# A minibinder against a plant peptidyl-prolyl cis-trans isomerase

The starting design is a 64-residue minibinder that lays a strand along a peptidyl-prolyl cis-trans isomerase from Euphyllophyta, with a loop and two helices touching the surface nearby. All structures and outcomes here are model predictions, and experiments might show different effects on binding.

Target sequence: MLGWIRKGQLVPEFEEAAFSAPLNKVVRVKTKFGWHLLQALSERDAAFLHDMRPEELQRLLQDPNFCEVAQLIDVRELDEIEIASIKGFKAYPLSQFGLWGPQISSDLDPSKDTYVLCHHGVRSLQAAQWLQTQGFRKLYNIAGGIHQYSLRADNSIRTY

Starting binder: QPRELEIRFPSVPPDEPPARVPGLSDAEENARLARQLNRVRARMSPREQREHYDRLLGKPPSNQ

Folding the sequences together gives this model.
């Protein structure tokens, strides 16, 4: 079992056959190393970390189903969250990383869409990058943080 | 959106492809080849499997 493979990882002849053959069909492939049998068993989207515009987050937050299924985390400190917050985000303050970090993969589901928020989008990008190392596959960093969300999406949220 | 595939394969030495068997349906031929793939892989040591996979990933052979 070779595991999960994306384009660019295999010798050219094998890659062409792997990505063109139907799932579960065993195919014969000739490479410079000889003849091989290959079988692609399943397919998945590659893991990603994307910036998300505040306006798109606002649109998504208007859907009650989104709020039930998405993992929304705010890595600001509690005193920052007291000043202003976006409804639906659960606090994971970075100063408490030693407490919540070891349990993150049991607290949250790494296979679910996860949205990371901070004040300006910098701390949350760092947290999202760390979440990638923990096996989170679908990550969004809120671009510009709650600051840009306040300015561009929901003006009722106070800037500080 | 880049996609990932979960792939199973062995190297098949010698350099001849498995012959087709006349009269098999596509499903029967696929099942036959899948059994051969599993038999070849099962005969390979863990070291041979690792070297085969590294070769197909474009990695240099390990120094032994």
């Amino acid at each position: 079992m070779l595991g999960w493979i994306r384009k660019g990882q295999l010798v050219p002849e094998f890659e062409e056959a792997a990505f063109s053959a139907p799932l579960n069909k065993v195919v014969r492939v000739k490479t410079k190393f000889g003849w091989h049998l290959l079988q692609a068993l399943s397919e998945r989207d590659a893991a990603f970390l994307h910036d998300m515009r505040p306006e798109e987050l606002q649109r998504l937050l208007q859907d009650p189903n989104f709020c039930e299924v998405a993992q929304l985390i705010d890595v600001r400190e509690l005193d920052e969250i007291e000043i202003a917050s976006i409804k639906g985000f659960k606090a994971y303050p970075l100063s408490q990383f030693g407490l919540w970090g070891p349990q993150i993969s049991s607290d949250l589901d790494p296979s679910k869409d996860t949205y990371v928020l901070c004040h300006h989008g910098v701390r949350s990008l760092q947290a999202a990058q760390w979440l990638q190392t923990q096996g989170f596959r679908k990550l969004y960093n809120i671009a510009g943080g709650i600051h840009q969300y306040s300015l561009r999406a929901d003006n009722s949220i106070r800037t500080y | 959106q880049p996609r990932e595939l979960e792939i199973r394969f062995p190297s098949v030495p010698p350099d001849e492809p498995p012959a087709r068997v006349p009269g098999l349906s596509d499903a029967e031929e696929n099942a036959r080849l899948a059994r051969q793939l599993n038999r070849v892989r099962a005969r390979m040591s863990p070291r041979e499997q690792r070297e085969h996979y590294d070769r197909l990933l474009g990695k240099p052979p390990s120094n032994q």

The binder's strand makes backbone hydrogen bonds on both sides, to the target's L2, G3 and I5 and to its Q39, L41, S42 and R44. Binder L5, I7 and F9 rest against largely nonpolar target residues. The following loop passes target W35, the first helix covers target K25, V26 and L37, and the second reaches target L2, L10 and F14.

Each step makes substitutions in the binder and is compared with the baseline, the best design up to that point.

## Step 1: R3E and R55K

R3E with R55K makes no appreciable difference to the calculation, and the baseline stays. Binder R3 forms a salt bridge with target E43; glutamate gives this up and hydrogen-bonds to the backbone of target R44 and A46. In the second helix, K55 leans on target F33 as arginine does. The salt bridge appears replaceable.

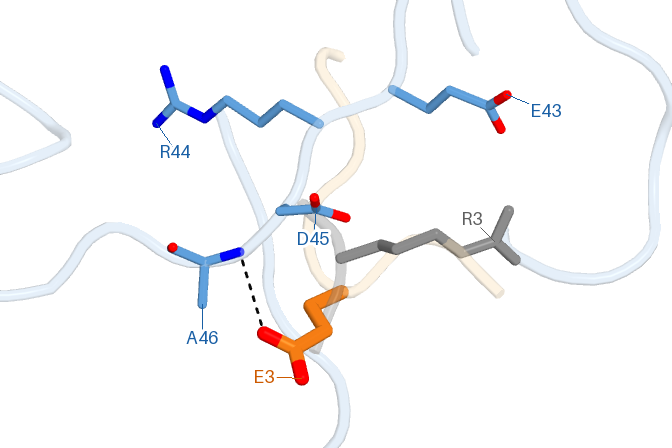
R3E beside target E43, R44, D45 and A46, with the old side chain in gray, the new one in orange and the target in blue. Only one of the repeated predictions is pictured each time, with dashes for its possible hydrogen bonds; the description keeps to bonds found in a majority of the models.

## Step 2: R8Y and E29I

The calculation disfavors R8Y with E29I, and neither is kept. In the baseline, binder R8 lies against target L41 and bonds through its backbone to Q39, while binder E29 pairs with target R28. Isoleucine cannot supply that charge. The variant has no reliably modelled placement, however, so the cause remains open.

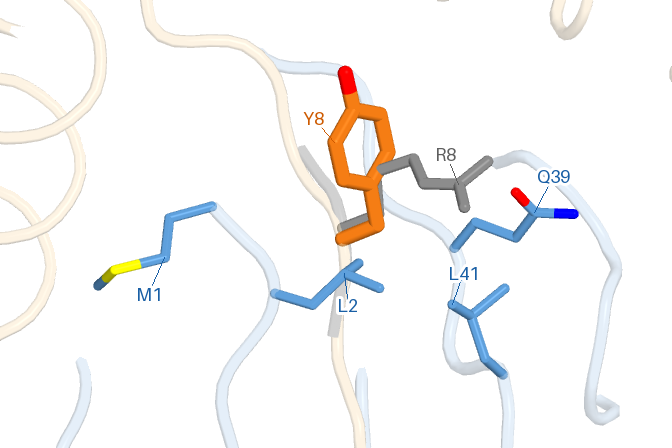
R8Y with target M1, L2, Q39 and L41.

## Step 3: R3K

R3K scarcely changes the prediction and is not adopted. The lysine still touches target E43 but moves its salt bridge to target D45. With neighboring acids available, either basic side chain seems able to find a partner.

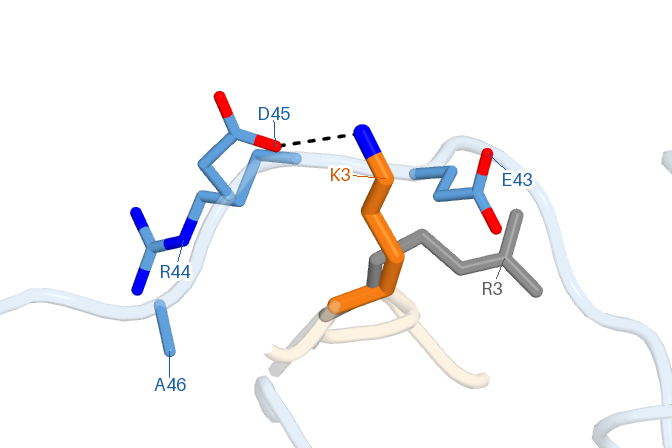
R3K near target E43, R44, D45 and A46.

## Step 4: E6K and E16D

Together, E6K and E16D come out level with the baseline, which stands. Binder K6 loses glutamate's side-chain hydrogen bond to target S42 and lies against target L2 and W4, keeping the backbone bonds to L41 and S42. Binder E16 only grazes target W35, and aspartate makes no lasting contact. The tolerated charge reversal suggests that position 6 works mainly through its backbone.

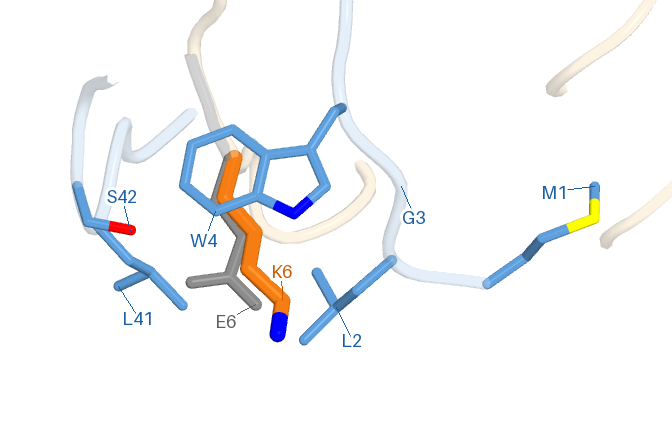
E6K among target M1, L2, G3, W4, L41 and S42.

## Step 5: F9E and R55Y

F9E combined with R55Y is disfavored by the calculation and is dropped. Binder F9 sits against target L2 and F14, and binder R55 against target F33. A carboxylate would plausibly be costly in the phenyl ring's nonpolar site, but the variant cannot be positioned with confidence, and the substitutions are not separated.

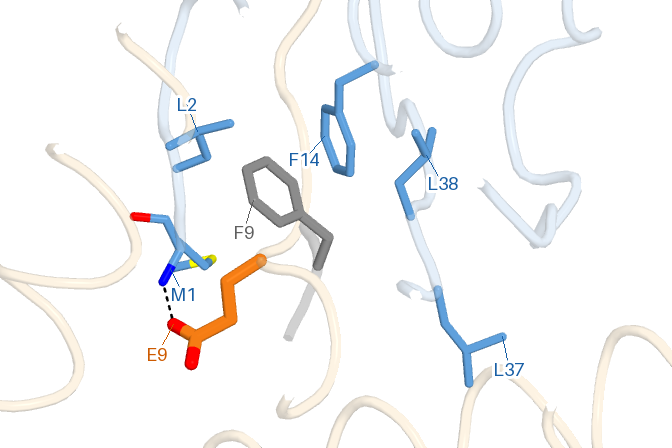
F9E with target M1, L2, F14, L37 and L38.

## Step 6: H52A and Y53K

The calculation favors H52A with Y53K, and the pair enters the baseline. Binder H52 only brushes target H36, and alanine makes no persistent contact. Like the tyrosine it replaces, binder K53 rests on target L2, but the hydrogen bond shifts from the backbone of target M1 to that of L2. A flexible lysine may fit this chain end more easily, although the modest contact changes do not reveal which substitution helps.

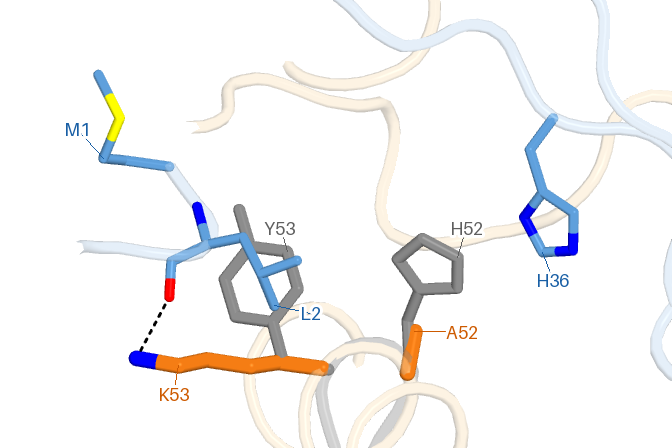
Y53K and H52A with target M1, L2 and H36.

## Step 7: I7W and R55L

I7W with R55L is disfavored, leaving the baseline as it is. Binder I7 fits against target L2 and I5. Tryptophan keeps the backbone bonds but trades side-chain contact with L2 for target L10 and L38, while binder L55 still meets target F33. The indole may be too bulky between the paired strands, though leucine could share the cost.

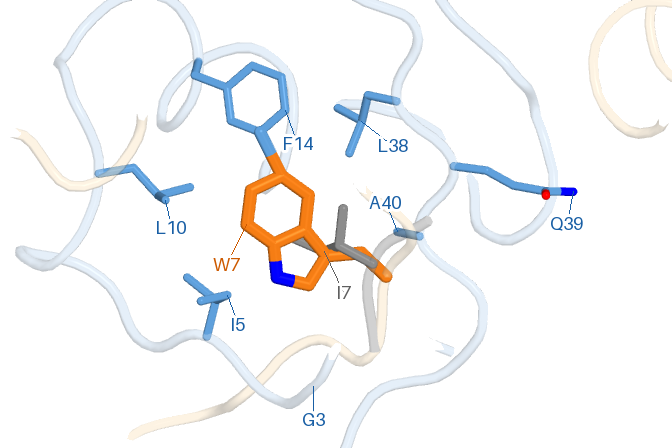
I7W among target G3, I5, L10, F14, L38, Q39 and A40.

## Step 8: L5Y

On its own, L5Y is disfavored by the calculation, so leucine stays. Binder L5 contacts target A18, F19 and E43; tyrosine retains F19 and E43 but loses A18. Farther away, binder R8 loses a hydrogen bond to target Q39, and the second helix loses contact with target H36 and L10. The longer, hydroxyl-tipped ring probably fits poorly and disturbs how the binder sits.

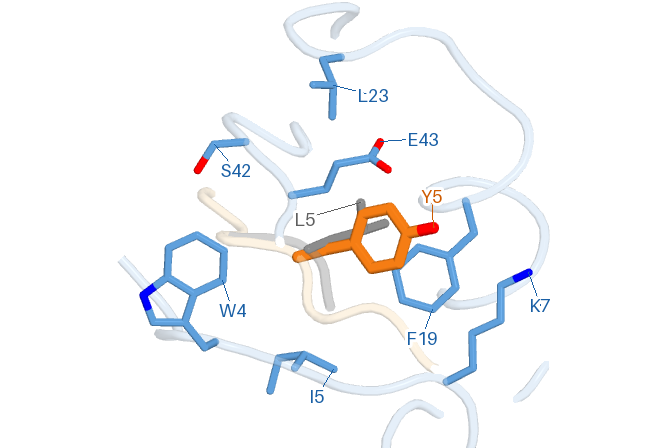
L5Y with target W4, I5, K7, F19, L23, S42 and E43.

## Step 9: P14V

The calculation is indifferent to P14V, which is not carried forward. The proline skims target W35, and valine just as lightly skims target G34. This loop position seems too peripheral for the exchange to matter.

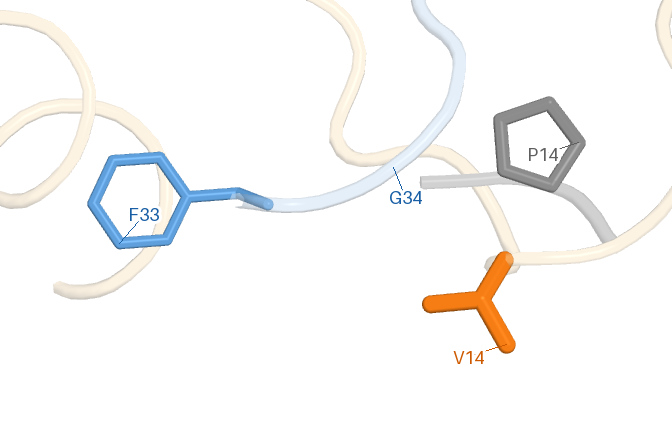
P14V near target F33 and G34, with the old binder laid onto the new pose.

## Step 10: E4S and I7L

E4S and I7L are jointly disfavored and set aside. Binder E4 stretches across target I5, R6, R44 and A46 and forms salt bridges with target R6, R44 and R137. Serine keeps the backbone bond to R44 but otherwise touches only target W4. Binder L7 adds contacts with target A18, L38 and A40, while binder F9 loses target F14. Either reduced coverage at position 4 or altered branching at position 7 could account for the result.

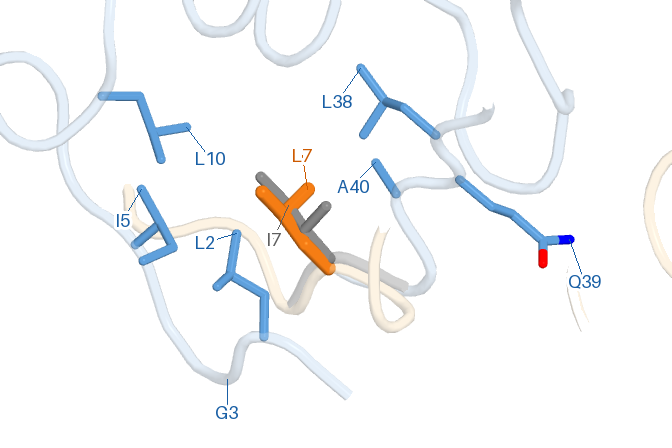
I7L among target L2, G3, I5, L10, L38, Q39 and A40.

## Step 11: P10A

P10A is strongly favored by the calculation and joins the baseline. Binder P10 merely rests against target L37, whereas alanine forms a backbone hydrogen bond with it. Next door, binder S11 gains a hydrogen bond to target H36. Proline has no amide hydrogen to donate, so replacing it probably lets the strand pairing run farther. This appears to outweigh the loop contacts lost with target R28, W35 and H36.

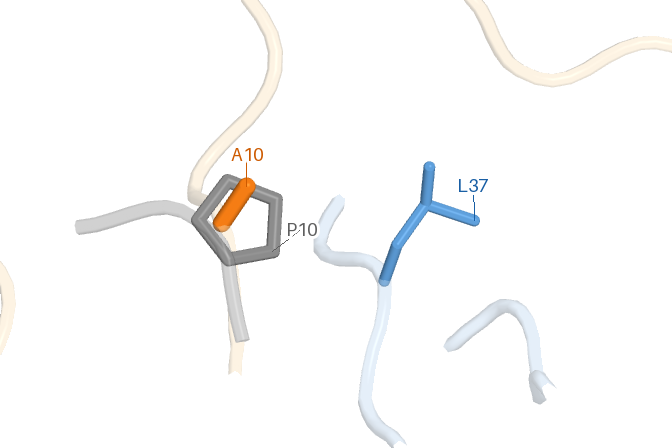
P10A beside target L37.

## Step 12: E4I and N30I

The calculation favors E4I with N30I, and both are carried forward. Binder I4 gives up salt bridges with target R44 and R137, keeps the backbone bond to R44, and lies across target W4, I5, R6, R44 and A46. Isoleucine suits a strand and can cover the nonpolar parts of arginine side chains, so coverage may matter more here than charge.

Binder I30 stays against target K25 without asparagine's hydrogen bonds to the backbone of target N24 and V26, and binder A34 and L37 gain contact with V26. Either site, or both, could supply the benefit.

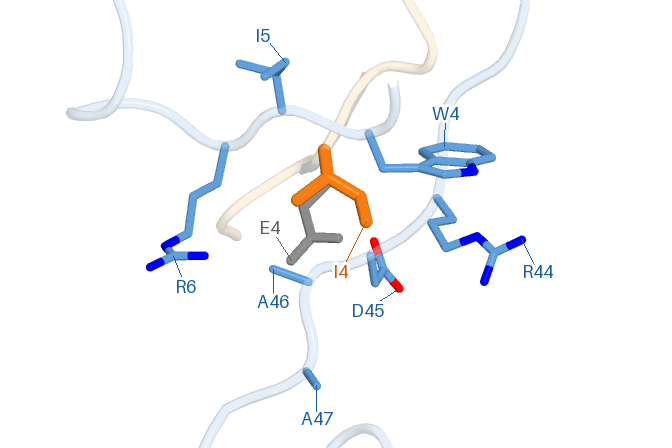
E4I with target W4, I5, R6, R44, D45, A46 and A47.

## Step 13: R3N and A10N

R3N with A10N is strongly disfavored, and the baseline holds. In that baseline, binder R3 reaches target E43 and the backbone of F19, and binder A10 pairs with target L37. The variant yields no dependable pose in which to read new contacts. Asparagine can still donate a backbone hydrogen bond, but its generally weak preference for strands might hurt at either position.

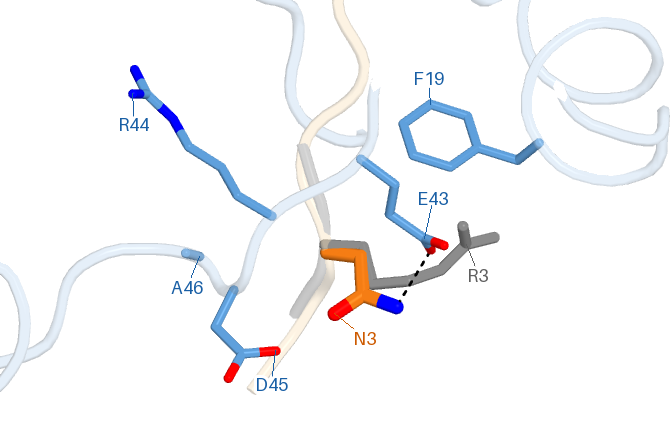
R3N with target F19, E43, R44, D45 and A46.

## Step 14: I7W and L57N

The calculation heavily disfavors I7W with L57N; neither is retained. Binder W7 spreads over target G3, W4, I5, F14 and L38 but loses isoleucine's backbone bond to target L2. Binder N57 hardly reaches target Q9 and L10, against which leucine sits. Both tryptophan variants fare worse, consistent with crowding at position 7, though neither tests it alone.

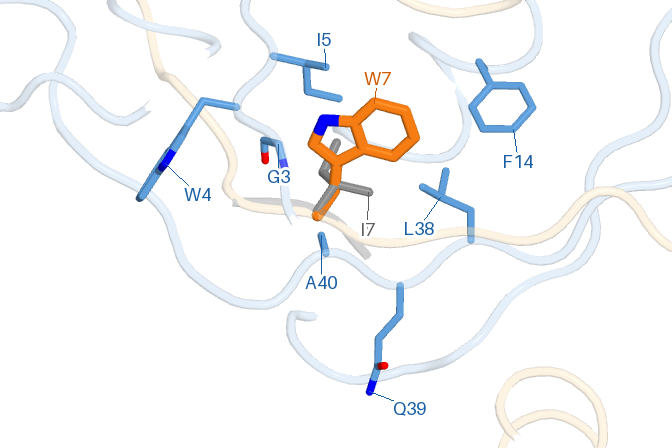
I7W among target G3, W4, I5, F14, L38, Q39 and A40, with the old binder laid onto the new pose.

## Step 15: E6M and I30Q

E6M with I30Q is neither favored nor disfavored, so the baseline is unchanged. Binder M6 lies against target M1, G3 and W4, losing the side-chain bond to target S42 while preserving the backbone pairing. Binder Q30 keeps contact with target K25 and hydrogen-bonds to the V26 backbone, as binder A34 loses contact with V26. Polar and nonpolar side chains both seem workable at these sites.

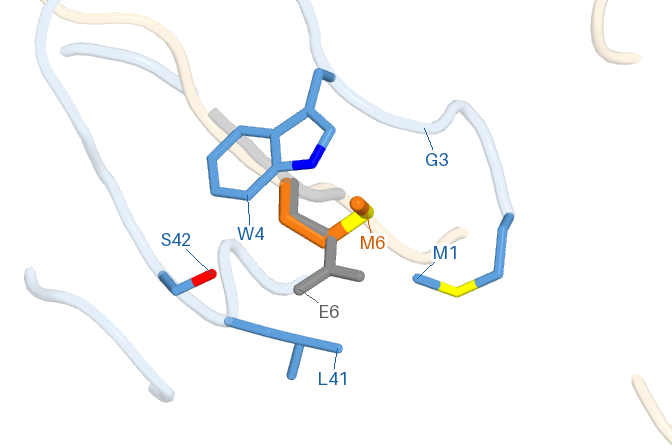
E6M with target M1, G3, W4, L41 and S42.

## Step 16: R20S and L33E

R20S plus L33E is sharply disfavored by the calculation and is discarded. Binder S20 removes a positive charge near target R28 but makes no stable contact. Binder L33 covers target V26 and L37; glutamate leaves L37, forming a salt bridge with target K25 and a hydrogen bond to the V26 backbone. Binder F9 also loses target M1 and L38. The improved charge pairing may not repay the lost nonpolar contact, although the two substitutions' effects remain entangled.

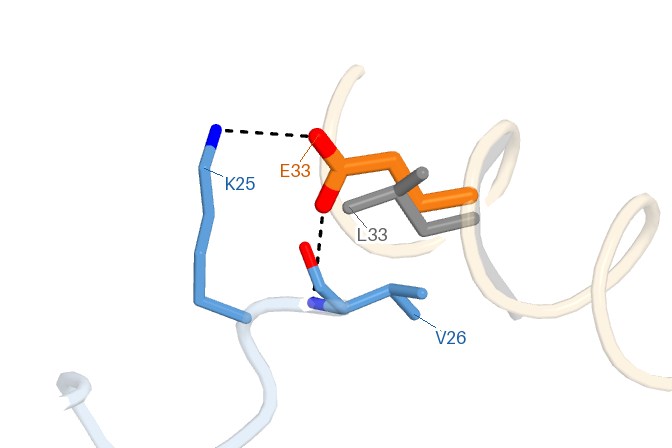
L33E beside target K25 and V26, with the old binder laid onto the new pose.

## Step 17: F9V

The calculation strongly disfavors F9V, and phenylalanine remains. Binder F9 spans target M1, L2, F14 and L38, whereas valine reaches only L2 and F14. Since both side chains are nonpolar, the site probably needs the ring's size and shape as well as its hydrophobicity.

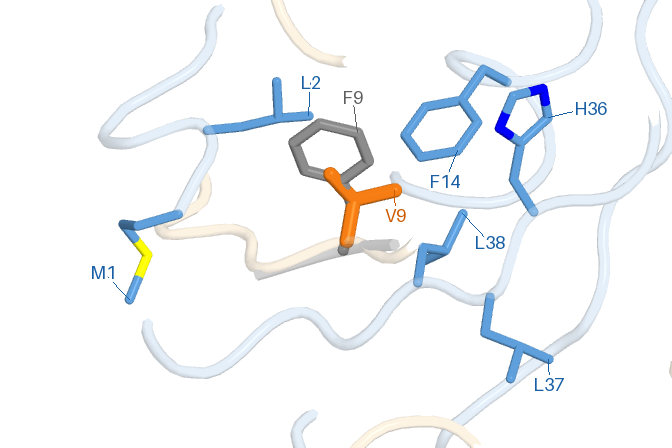
F9V among target M1, L2, F14, H36, L37 and L38.

## The final design

The best design, from step 12, carries E4I, P10A, N30I, H52A and Y53K. The calculation favors it by a wide margin over the start and models its interface with confidence.

Final binder: QPRILEIRFASVPPDEPPARVPGLSDAEEIARLARQLNRVRARMSPREQREAKDRLLGKPPSNQ

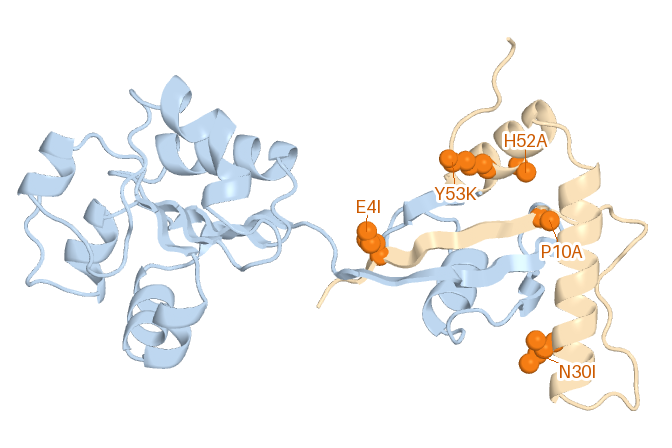
The final complex, with the target in pale blue, the binder in pale orange and the side chains that differ from the start as orange spheres.

## What this target wants from a binder

The predictions favor a strand paired with the target on both sides, continuing to target L37 through alanine rather than proline at binder position 10. Along that strand they favor leucine at 5 against target A18 and F19, isoleucine at 7 against target L2 and I5, and phenylalanine at 9 against target L2, F14 and L38. Fit seems decisive, since both enlarging position 5 and shrinking position 9 are disfavored.

Evidence from paired substitutions supports isoleucine at binder position 4 across target W4, R6 and R44, alanine and lysine at 52 and 53, and retaining the leucines at 33 and 57. Binder positions 6, 14, 16 and 30 appear permissive, and position 3 accepts either charge.

On the same paired evidence, the predictions caution against tryptophan at binder position 7, acids at the nonpolar positions 9 and 33, and asparagines together at 3 and 10. Overall, they favor extended backbone pairing and well-fitted nonpolar side chains over added salt bridges.